Side-chain requirements for a minibinder against a PRC-barrel domain

A protein surface that mixes exposed nonpolar groups with carboxylates and free backbone groups poses a double problem: a binder must cover the former while replacing the hydrogen bonds that the latter make with water. The site considered here, formed by strands and loops of a PRC-barrel domain-containing protein from Gloeobacterales, is such a surface.

Target sequence: MLPAIDPLSFPDAAFVGDVLVVDVRGRHLGDVEGVQIKPARGVRAMLGDPLGRRNKPVESGPDRLTLTVAIDFDAYPGDRRLWVQSPAGDSNQLLLTVML

The starting design is a helical minibinder of 90 residues: SPEEKADRFMELWEEARRQGLSDAELAERLVAPMRGASREELLESAQHWHDIYVVVMRSDDPRLRAARGFFEEFKKADRRLYLEYLRANQ

Predicted complex (target, then binder):
Amino acid sequence: MLPAIDPLSFPDAAFVGDVLVVDVRGRHLGDVEGVQIKPARGVRAMLGDPLGRRNKPVESGPDRLTLTVAIDFDAYPGDRRLWVQSPAGDSNQLLLTVML
Amino acid sequence: SPEEKADRFMELWEEARRQGLSDAELAERLVAPMRGASREELLESAQHWHDIYVVVMRSDDPRLRAARGFFEEFKKADRRLYLEYLRANQ
Repeated sequence: MLPAIDPLSFPDAAFVGDVLVVDVRGRHLGDVEGVQIKPARGVRAMLGDPLGRRNKPVESGPDRLTLTVAIDFDAYPGDRRLWVQSPAGDSNQLLLTVML
Repeated sequence: SPEEKADRFMELWEEARRQGLSDAELAERLVAPMRGASREELLESAQHWHDIYVVVMRSDDPRLRAARGFFEEFKKADRRLYLEYLRANQ
């Protein structure tokens, strides 16, 4: 079963220097093993909260997943696409606009 | 070039300081004309200012370093503008 993320659970924009810890909602998220963001220059996407930016437990289950998106201070403004990966394949792509 | 953009910005910033404008007042003056602009115009503006920001933040020149505080104010103003755009276009 392909993972799917509700676009309404993911932010429209991020700003240079931001670190976003986001609890997304969707389907078939329980075996997600990766996350991608493209173009990747100046941004990083990670499962969970590996940078430790919040003091609450991360979520990982069939309908909930915690992601971290880090935007370097020198990231070039522009659109990014983000998706998660499972053994079944890739999720829908989410649009994230990086602004100054 | 990003360096030429930064030079023009520094002339503007130094003149604003001579006139007694704060960084916040200058930032608002620069952002205000973009209200109602298209998404593409807002993104192009952000890219323009990013070029300047990188030059200023990487420089060891005390003249450029003096203007670093402006960018904290500009980023606040520019973020408000983009969030206003998003709300208007939902």

All structures and binding outcomes described here are computational predictions, and none comes from an experiment.

In the starting model, binder helix 3 lies along the target segment from Phe73 to Asp79, which is mostly loop. Helix 4 covers target Ala13, Phe15, Thr97, Met99 and the terminal Leu100. Each variant is made from, and compared with, the best design so far, called the reference. Substitutions are always in the binder.

1. Substituting Gln47 to Phe, in helix 3, is predicted to diminish binding. The glutamine rests against target Tyr76 and Pro77 and hydrogen-bonds to the Pro77 backbone. A phenyl ring cannot supply that bond, which may explain why the variant has no reliably modelled position on the target.

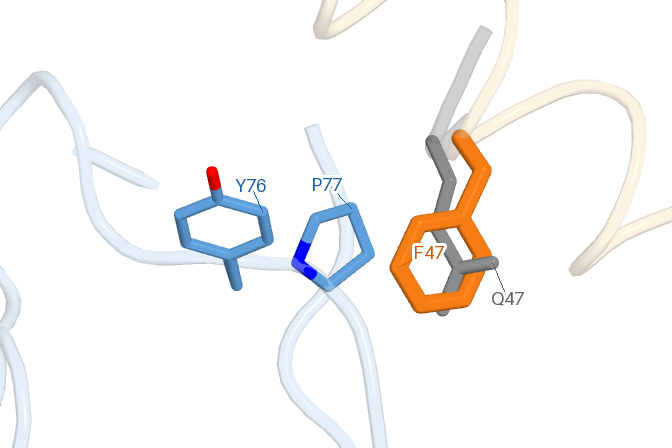
Gln47 to Phe beside target Tyr76 and Pro77, with the old side chain in gray, the new one in orange and target residues in blue. Here and below, any dashes link polar atoms that lie close in one sampled model; the text follows the consensus of the predictions, so the two can differ.

2. With Arg79 changed to Tyr, in helix 4, predicted affinity falls sharply. The arginine lies against target Phe15 and hydrogen-bonds to the backbone of target Val16 and Leu100. No dependable complex emerges for the variant; a tyrosine might cover the ring, but probably cannot reproduce the guanidinium's bridge between backbone segments.

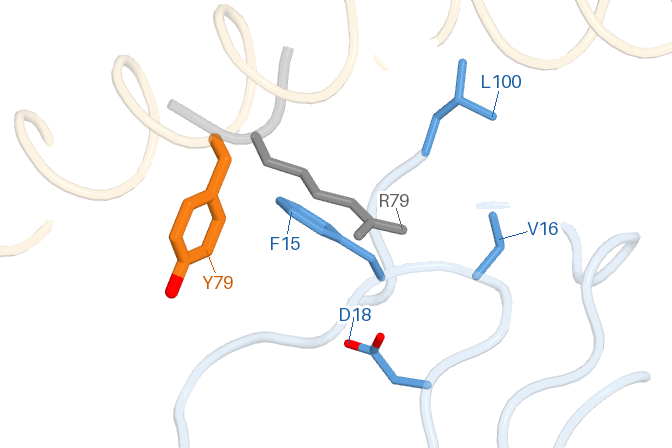
Arg79 to Tyr, with target Phe15, Val16, Asp18 and Leu100.

3. Changing Leu43 to Ala, in helix 3, is predicted to be severely damaging. The leucine covers target Pro77 and Gly78, where the loop enters a strand. A methyl group probably leaves this space unfilled, although the variant's placement is too uncertain to show it.

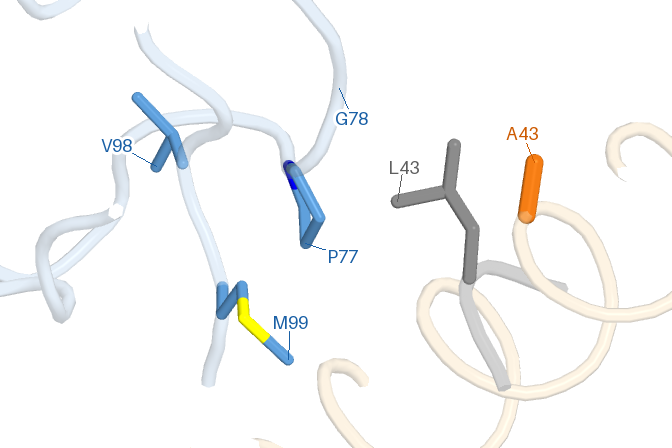
Leu43 to Ala, with target Pro77, Gly78, Val98 and Met99.

4. The combination of Ala46 to Leu, His50 to Ile and Arg79 to Trp is strongly disfavored by the calculation. In the reference, Ala46 of helix 3 sits against target Pro77, while His50 lies along the same loop and hydrogen-bonds to the backbone of target Asp74 and Ala75. Crowding at position 46 and lost hydrogen bonds at 50 and 79 are all plausible causes, but they cannot be separated, and no credible complex results.

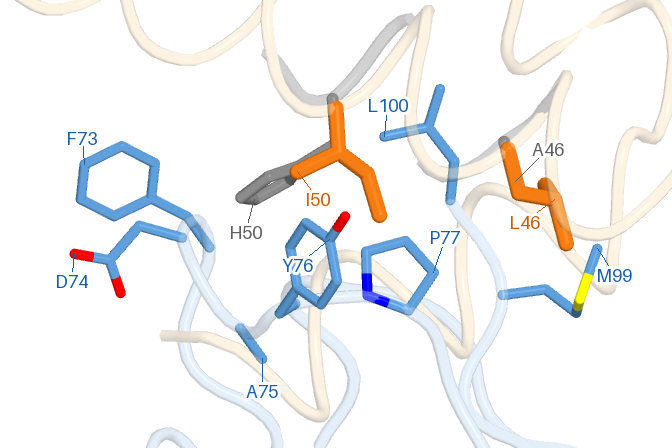
His50 to Ile and Ala46 to Leu, overlaid on the reference pose, with target Phe73 through Pro77, Met99 and Leu100.

5. Predicted affinity is much lower when Leu43 is changed to Trp. The leucine's fit against target Pro77 and Gly78 gives way to an undetermined binding mode. Taken with the alanine result, this suggests a space that needs filling but cannot accept an indole.

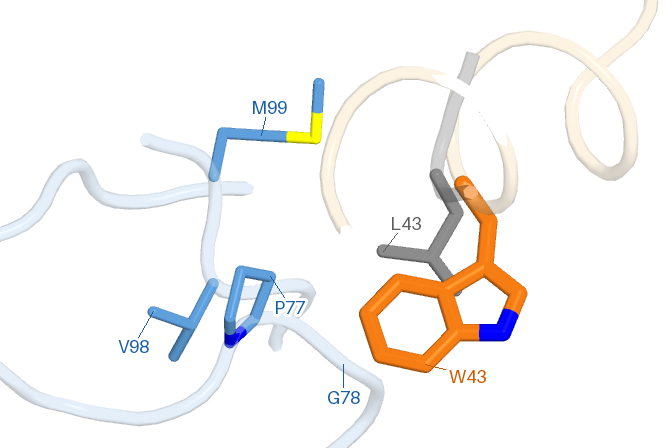
Leu43 to Trp, near target Pro77, Gly78, Val98 and Met99.

6. Together, Phe74 to Trp, Arg79 to Gln and Leu86 to Tyr, all in helix 4, are predicted to diminish binding greatly. Binder Phe74 normally meets target Leu100, and Leu86 grazes target Asp12 and Ala13. The variant cannot be placed with confidence. Glutamine may be too short for the arginine's backbone bonds, though either larger aromatic residue could also contribute.

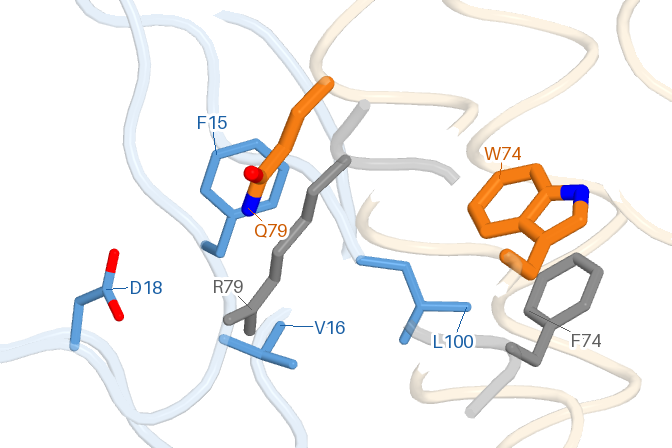
Arg79 to Gln and Phe74 to Trp, with target Phe15, Val16, Asp18 and Leu100.

7. A variant carrying Gln47 to Ile, Val54 to Asn and Arg79 to Leu has far lower predicted affinity. Val54, in helix 3, only brushes target Asp74, whereas the other substitutions exchange side chains bonded to the target backbone for hydrocarbons. Those losses seem the likelier cause, but there is no trustworthy structure to inspect.

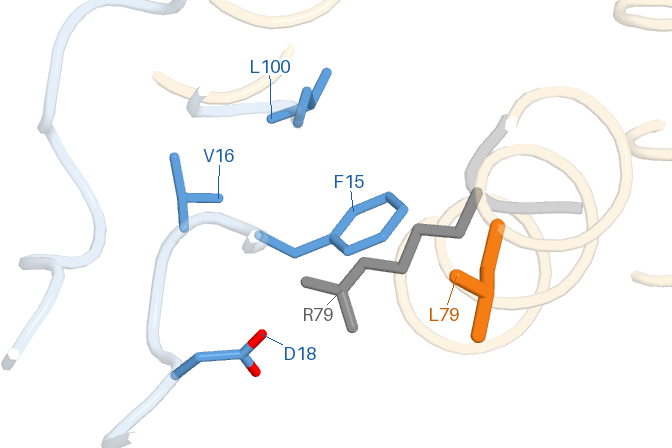
Arg79 to Leu, with target Phe15, Val16, Asp18 and Leu100.

8. The substitution of Lys75 to Ser, in helix 4, is predicted to be tolerated, with no clear change. The lysine leans on target Leu100, which serine scarcely reaches. Binder His50 also loses its hydrogen bond to target Asp74 and its packing against target Ala75, so these contacts appear dispensable here. The starting design remains the reference.

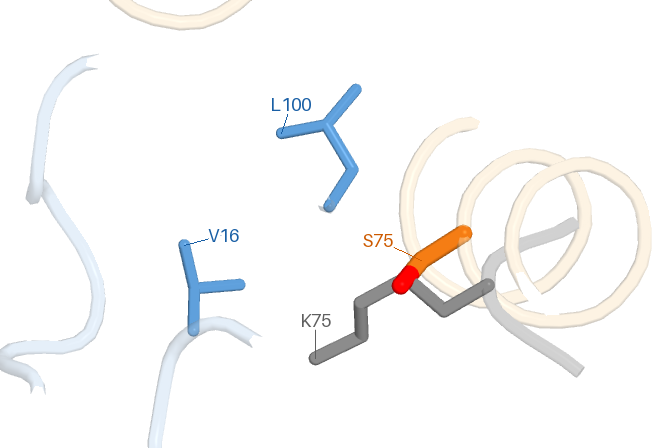
Lys75 to Ser, with target Val16 and Leu100.

9. Introducing Leu42 to Glu, Leu43 to Met and His50 to Asn into helix 3 is predicted to be damaging. Leu42 lies at the edge of target Met99, where a charge may be unwelcome, and asparagine offers the target loop less surface than histidine. The binding geometry is unresolved, and neither change can be distinguished from the effect of a more flexible residue at 43.

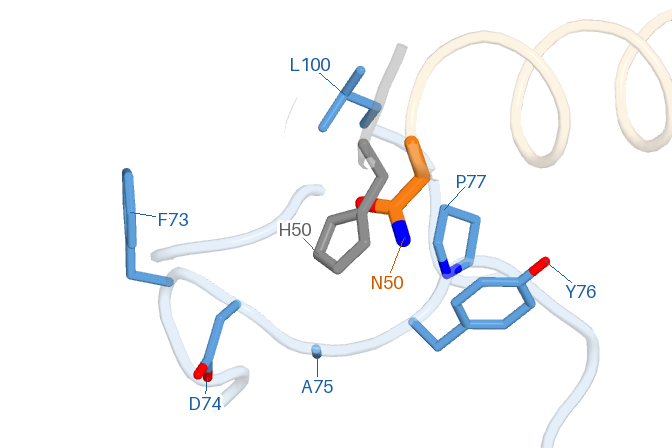
His50 to Asn, with target Phe73 through Pro77 and Leu100.

10. With Pro33 to Glu, Gln47 to Arg and Arg65 to Ala, predicted affinity rises. Arg47 keeps the glutamine's packing against target Tyr76 and Pro77 and its bond to the Pro77 backbone. Positions 33 (helix 2) and 65 (helix 4) make no persistent target contact before or after, so the contacts do not explain the gain. A cation may suit the nearby target aspartates, or removing proline may steady helix 2. All three substitutions are carried into the new reference.

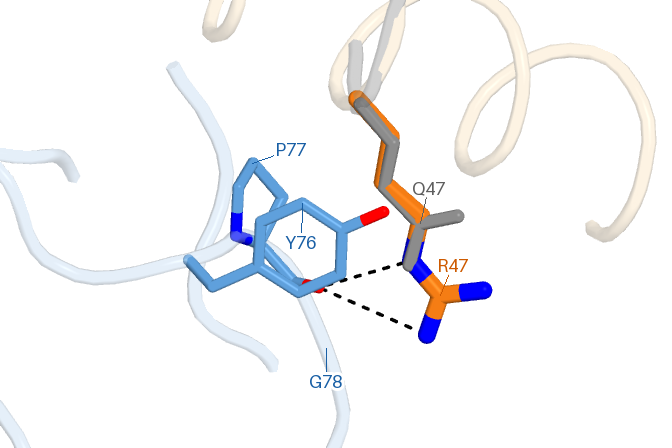
Gln47 to Arg, with target Tyr76, Pro77 and Gly78.

11. Changing Met10 to Leu leaves predicted affinity essentially unchanged. Neither side chain engages the target from this helix 1 position, and their similar size and hydrophobicity probably preserve the fold. The substitution is not retained.

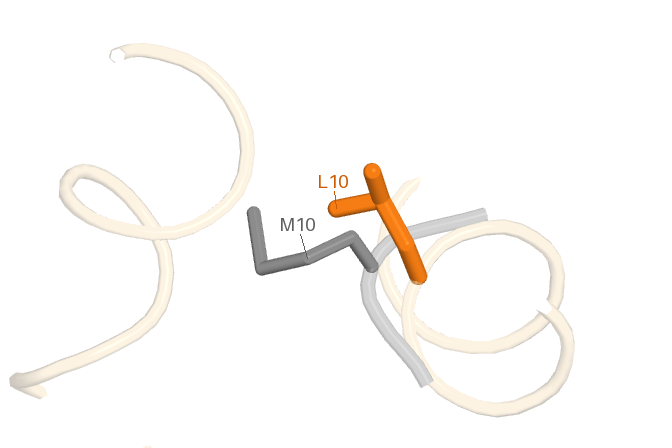
Met10 to Leu, with no target residue near enough to be drawn.

12. Arg79 to Val is predicted to diminish binding severely. Valine still touches target Phe15, but the backbone bonds to target Val16 and Leu100 disappear. A new bond from binder Lys75 to the Val16 backbone and packing of binder Leu86 against target Asp12 do not compensate. Nonpolar contact alone therefore seems insufficient at position 79.

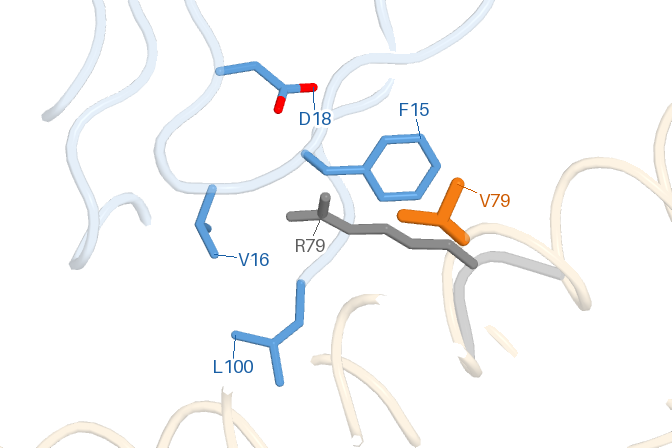
Arg79 to Val, with target Phe15, Val16, Asp18 and Leu100.

13. On its own, Leu86 to Tyr is disfavored by the calculation. The leucine's light contact with target Asp12 and Ala13 is lost, as are the backbone bonds of binder Arg79 and the salt bridge from binder Arg39 to target Asp79. Such scattered losses suggest that the larger ring alters how the binder is seated.

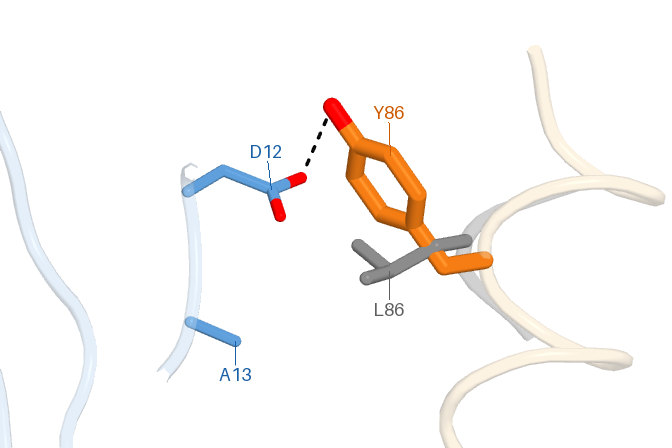
Leu86 to Tyr, with target Asp12 and Ala13.

14. When Arg58 to Glu, Ala67 to Val and Asp78 to Ile are combined, predicted affinity falls. The charge reversal in helix 3 removes a salt bridge to target Asp74, and binder Tyr53 leaves target Phe73. In helix 4, position 67 remains out of steady contact and 78 still only skims target Leu100. The lost ion pair is the simplest explanation, although it is not tested alone.

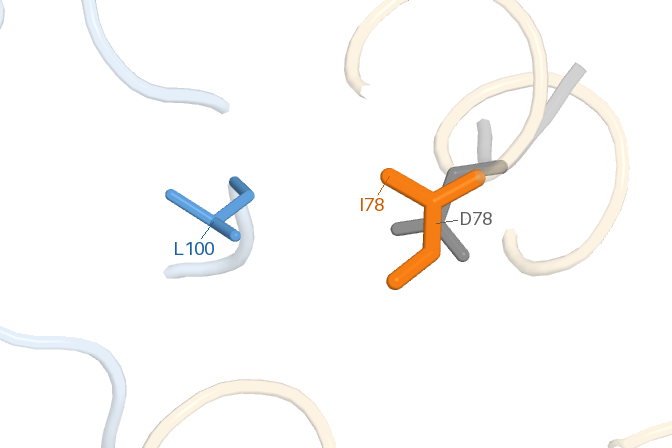
Asp78 to Ile, with target Leu100.

15. The set Arg39 to Ala, Arg47 to Leu and Arg79 to Lys is predicted to be highly damaging. In the reference, Arg39 of helix 3 pairs with target Asp79 and hydrogen-bonds to target Thr97. Alanine can do neither, leucine cannot bond to target Pro77, and lysine keeps the charge at 79 without arginine's broad array of donors. Any of these may account for the lack of a well-defined complex.

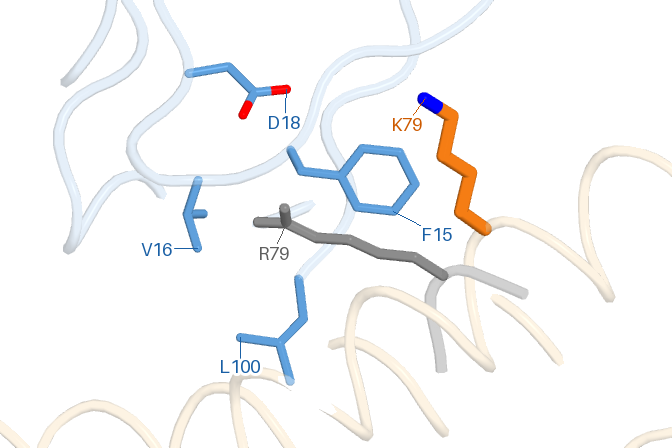
Arg79 to Lys, with target Phe15, Val16, Asp18 and Leu100.

16. For Arg39 to Asn, Ala46 to Met and Lys75 to Ile, predicted affinity is much lower. Asparagine cannot form the salt bridge to target Asp79, methionine may crowd target Pro77, and isoleucine puts a branched group beside target Leu100. The tolerance of serine at 75 points tentatively to the other substitutions, but the modelled arrangement is too uncertain to confirm this.

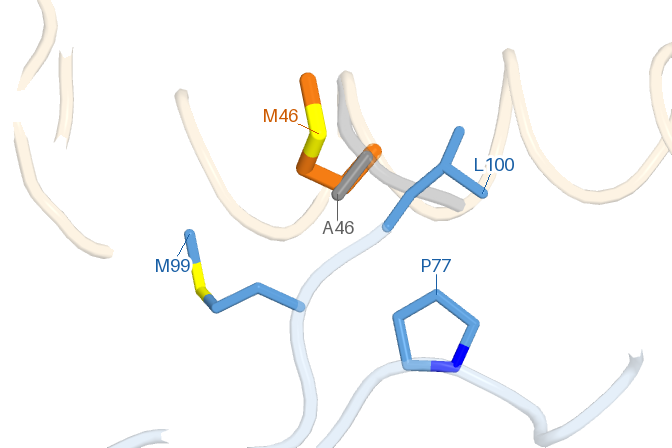
Ala46 to Met, with target Pro77, Met99 and Leu100.

17. Combining Arg47 to Val, Arg58 to Lys and Leu86 to Val is predicted to diminish binding. Val47 retains contact with target Tyr76 but neither covers nor bonds to Pro77. Lys58 preserves the salt bridge to target Asp74, and Val86 just reaches target Asp12. Binder Arg79 also loses its backbone bonds, so weaker anchoring of both helices may be responsible.

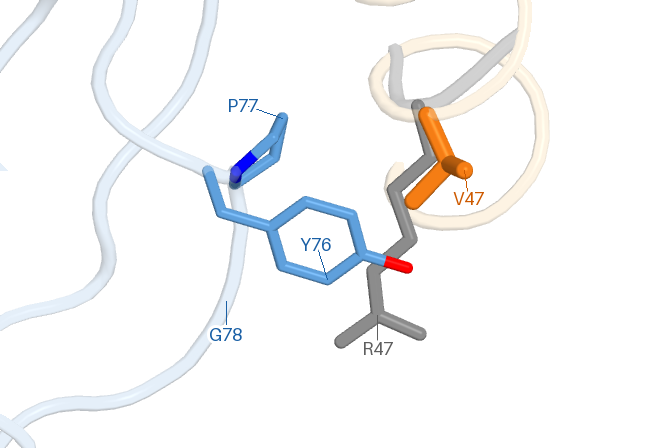
Arg47 to Val, with target Tyr76, Pro77 and Gly78.

18. Phe74 to Ser is predicted to be damaging. Serine gives up the ring's contact with target Leu100, and binder Arg79 no longer bonds to target Val16 or Leu100. The phenylalanine may help hold the target's terminal residue where the arginine can reach it.

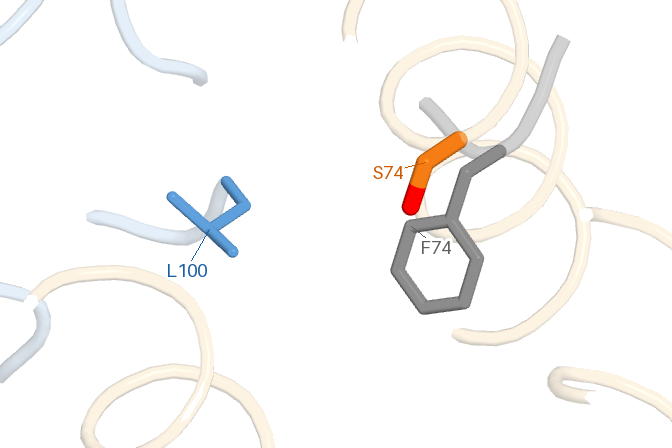
Phe74 to Ser, with target Leu100.

19. Changing Leu43 to Ile is predicted to boost binding greatly. Whereas leucine covers target Pro77 and Gly78, isoleucine lies against target Thr97 in a strand. Binder Ala46 gains contact with target Leu100, while His50 loses its bond to target Ala75 and Tyr53 leaves target Phe73. Moving the branch point at constant volume appears to settle helix 3 toward the target's terminal segment. The substitution is kept.

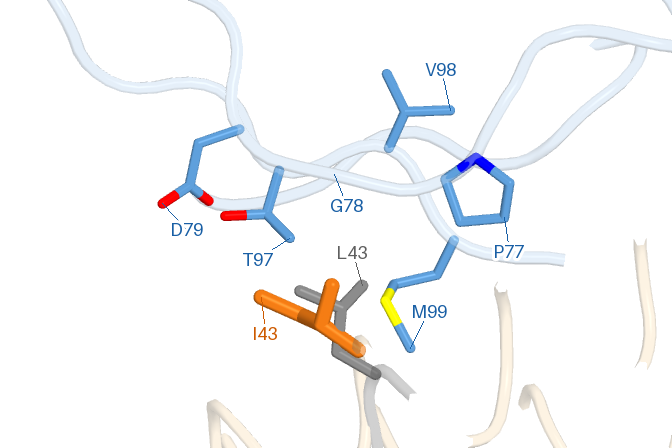
Leu43 to Ile, with target Pro77 through Asp79 and Thr97 through Met99.

The best design overall carries Pro33 to Glu, Leu43 to Ile, Gln47 to Arg and Arg65 to Ala. Its interface is modelled with confidence, and its predicted affinity is far higher than that of the starting design.

Final sequence: SPEEKADRFMELWEEARRQGLSDAELAERLVAEMRGASREELIESARHWHDIYVVVMRSDDPRLAAARGFFEEFKKADRRLYLEYLRANQ

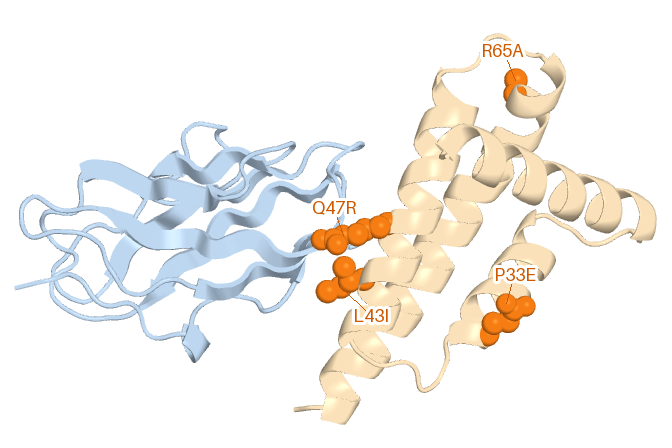
The final complex, with the target in pale blue, the binder in pale orange and side chains that differ from the start as orange spheres.

The predictions favor a binder that combines close packing with hydrogen bonds to the target backbone. On helix 4, they favor arginine at 79, which covers target Phe15 while bonding to Val16 and Leu100, supported by phenylalanine at 74 against Leu100. Binder Tyr82 and Leu83 also cover Phe15, although neither is varied, and leucine is preferred to tyrosine at 86, beside target Asp12.

On helix 3, the predictions favor the medium-sized, beta-branched isoleucine at 43 and a long hydrogen-bond donor at 47, directed at target Pro77. On the weaker evidence of combined substitutions, they also favor a small residue at 46, histidine at 50, and cations at 39 and 58 opposite target Asp79 and Asp74. The changes to avoid are replacing binder Arg79, putting a very small or very bulky residue at 43, removing the ring at 74, and exchanging backbone-bonding side chains for purely hydrophobic ones.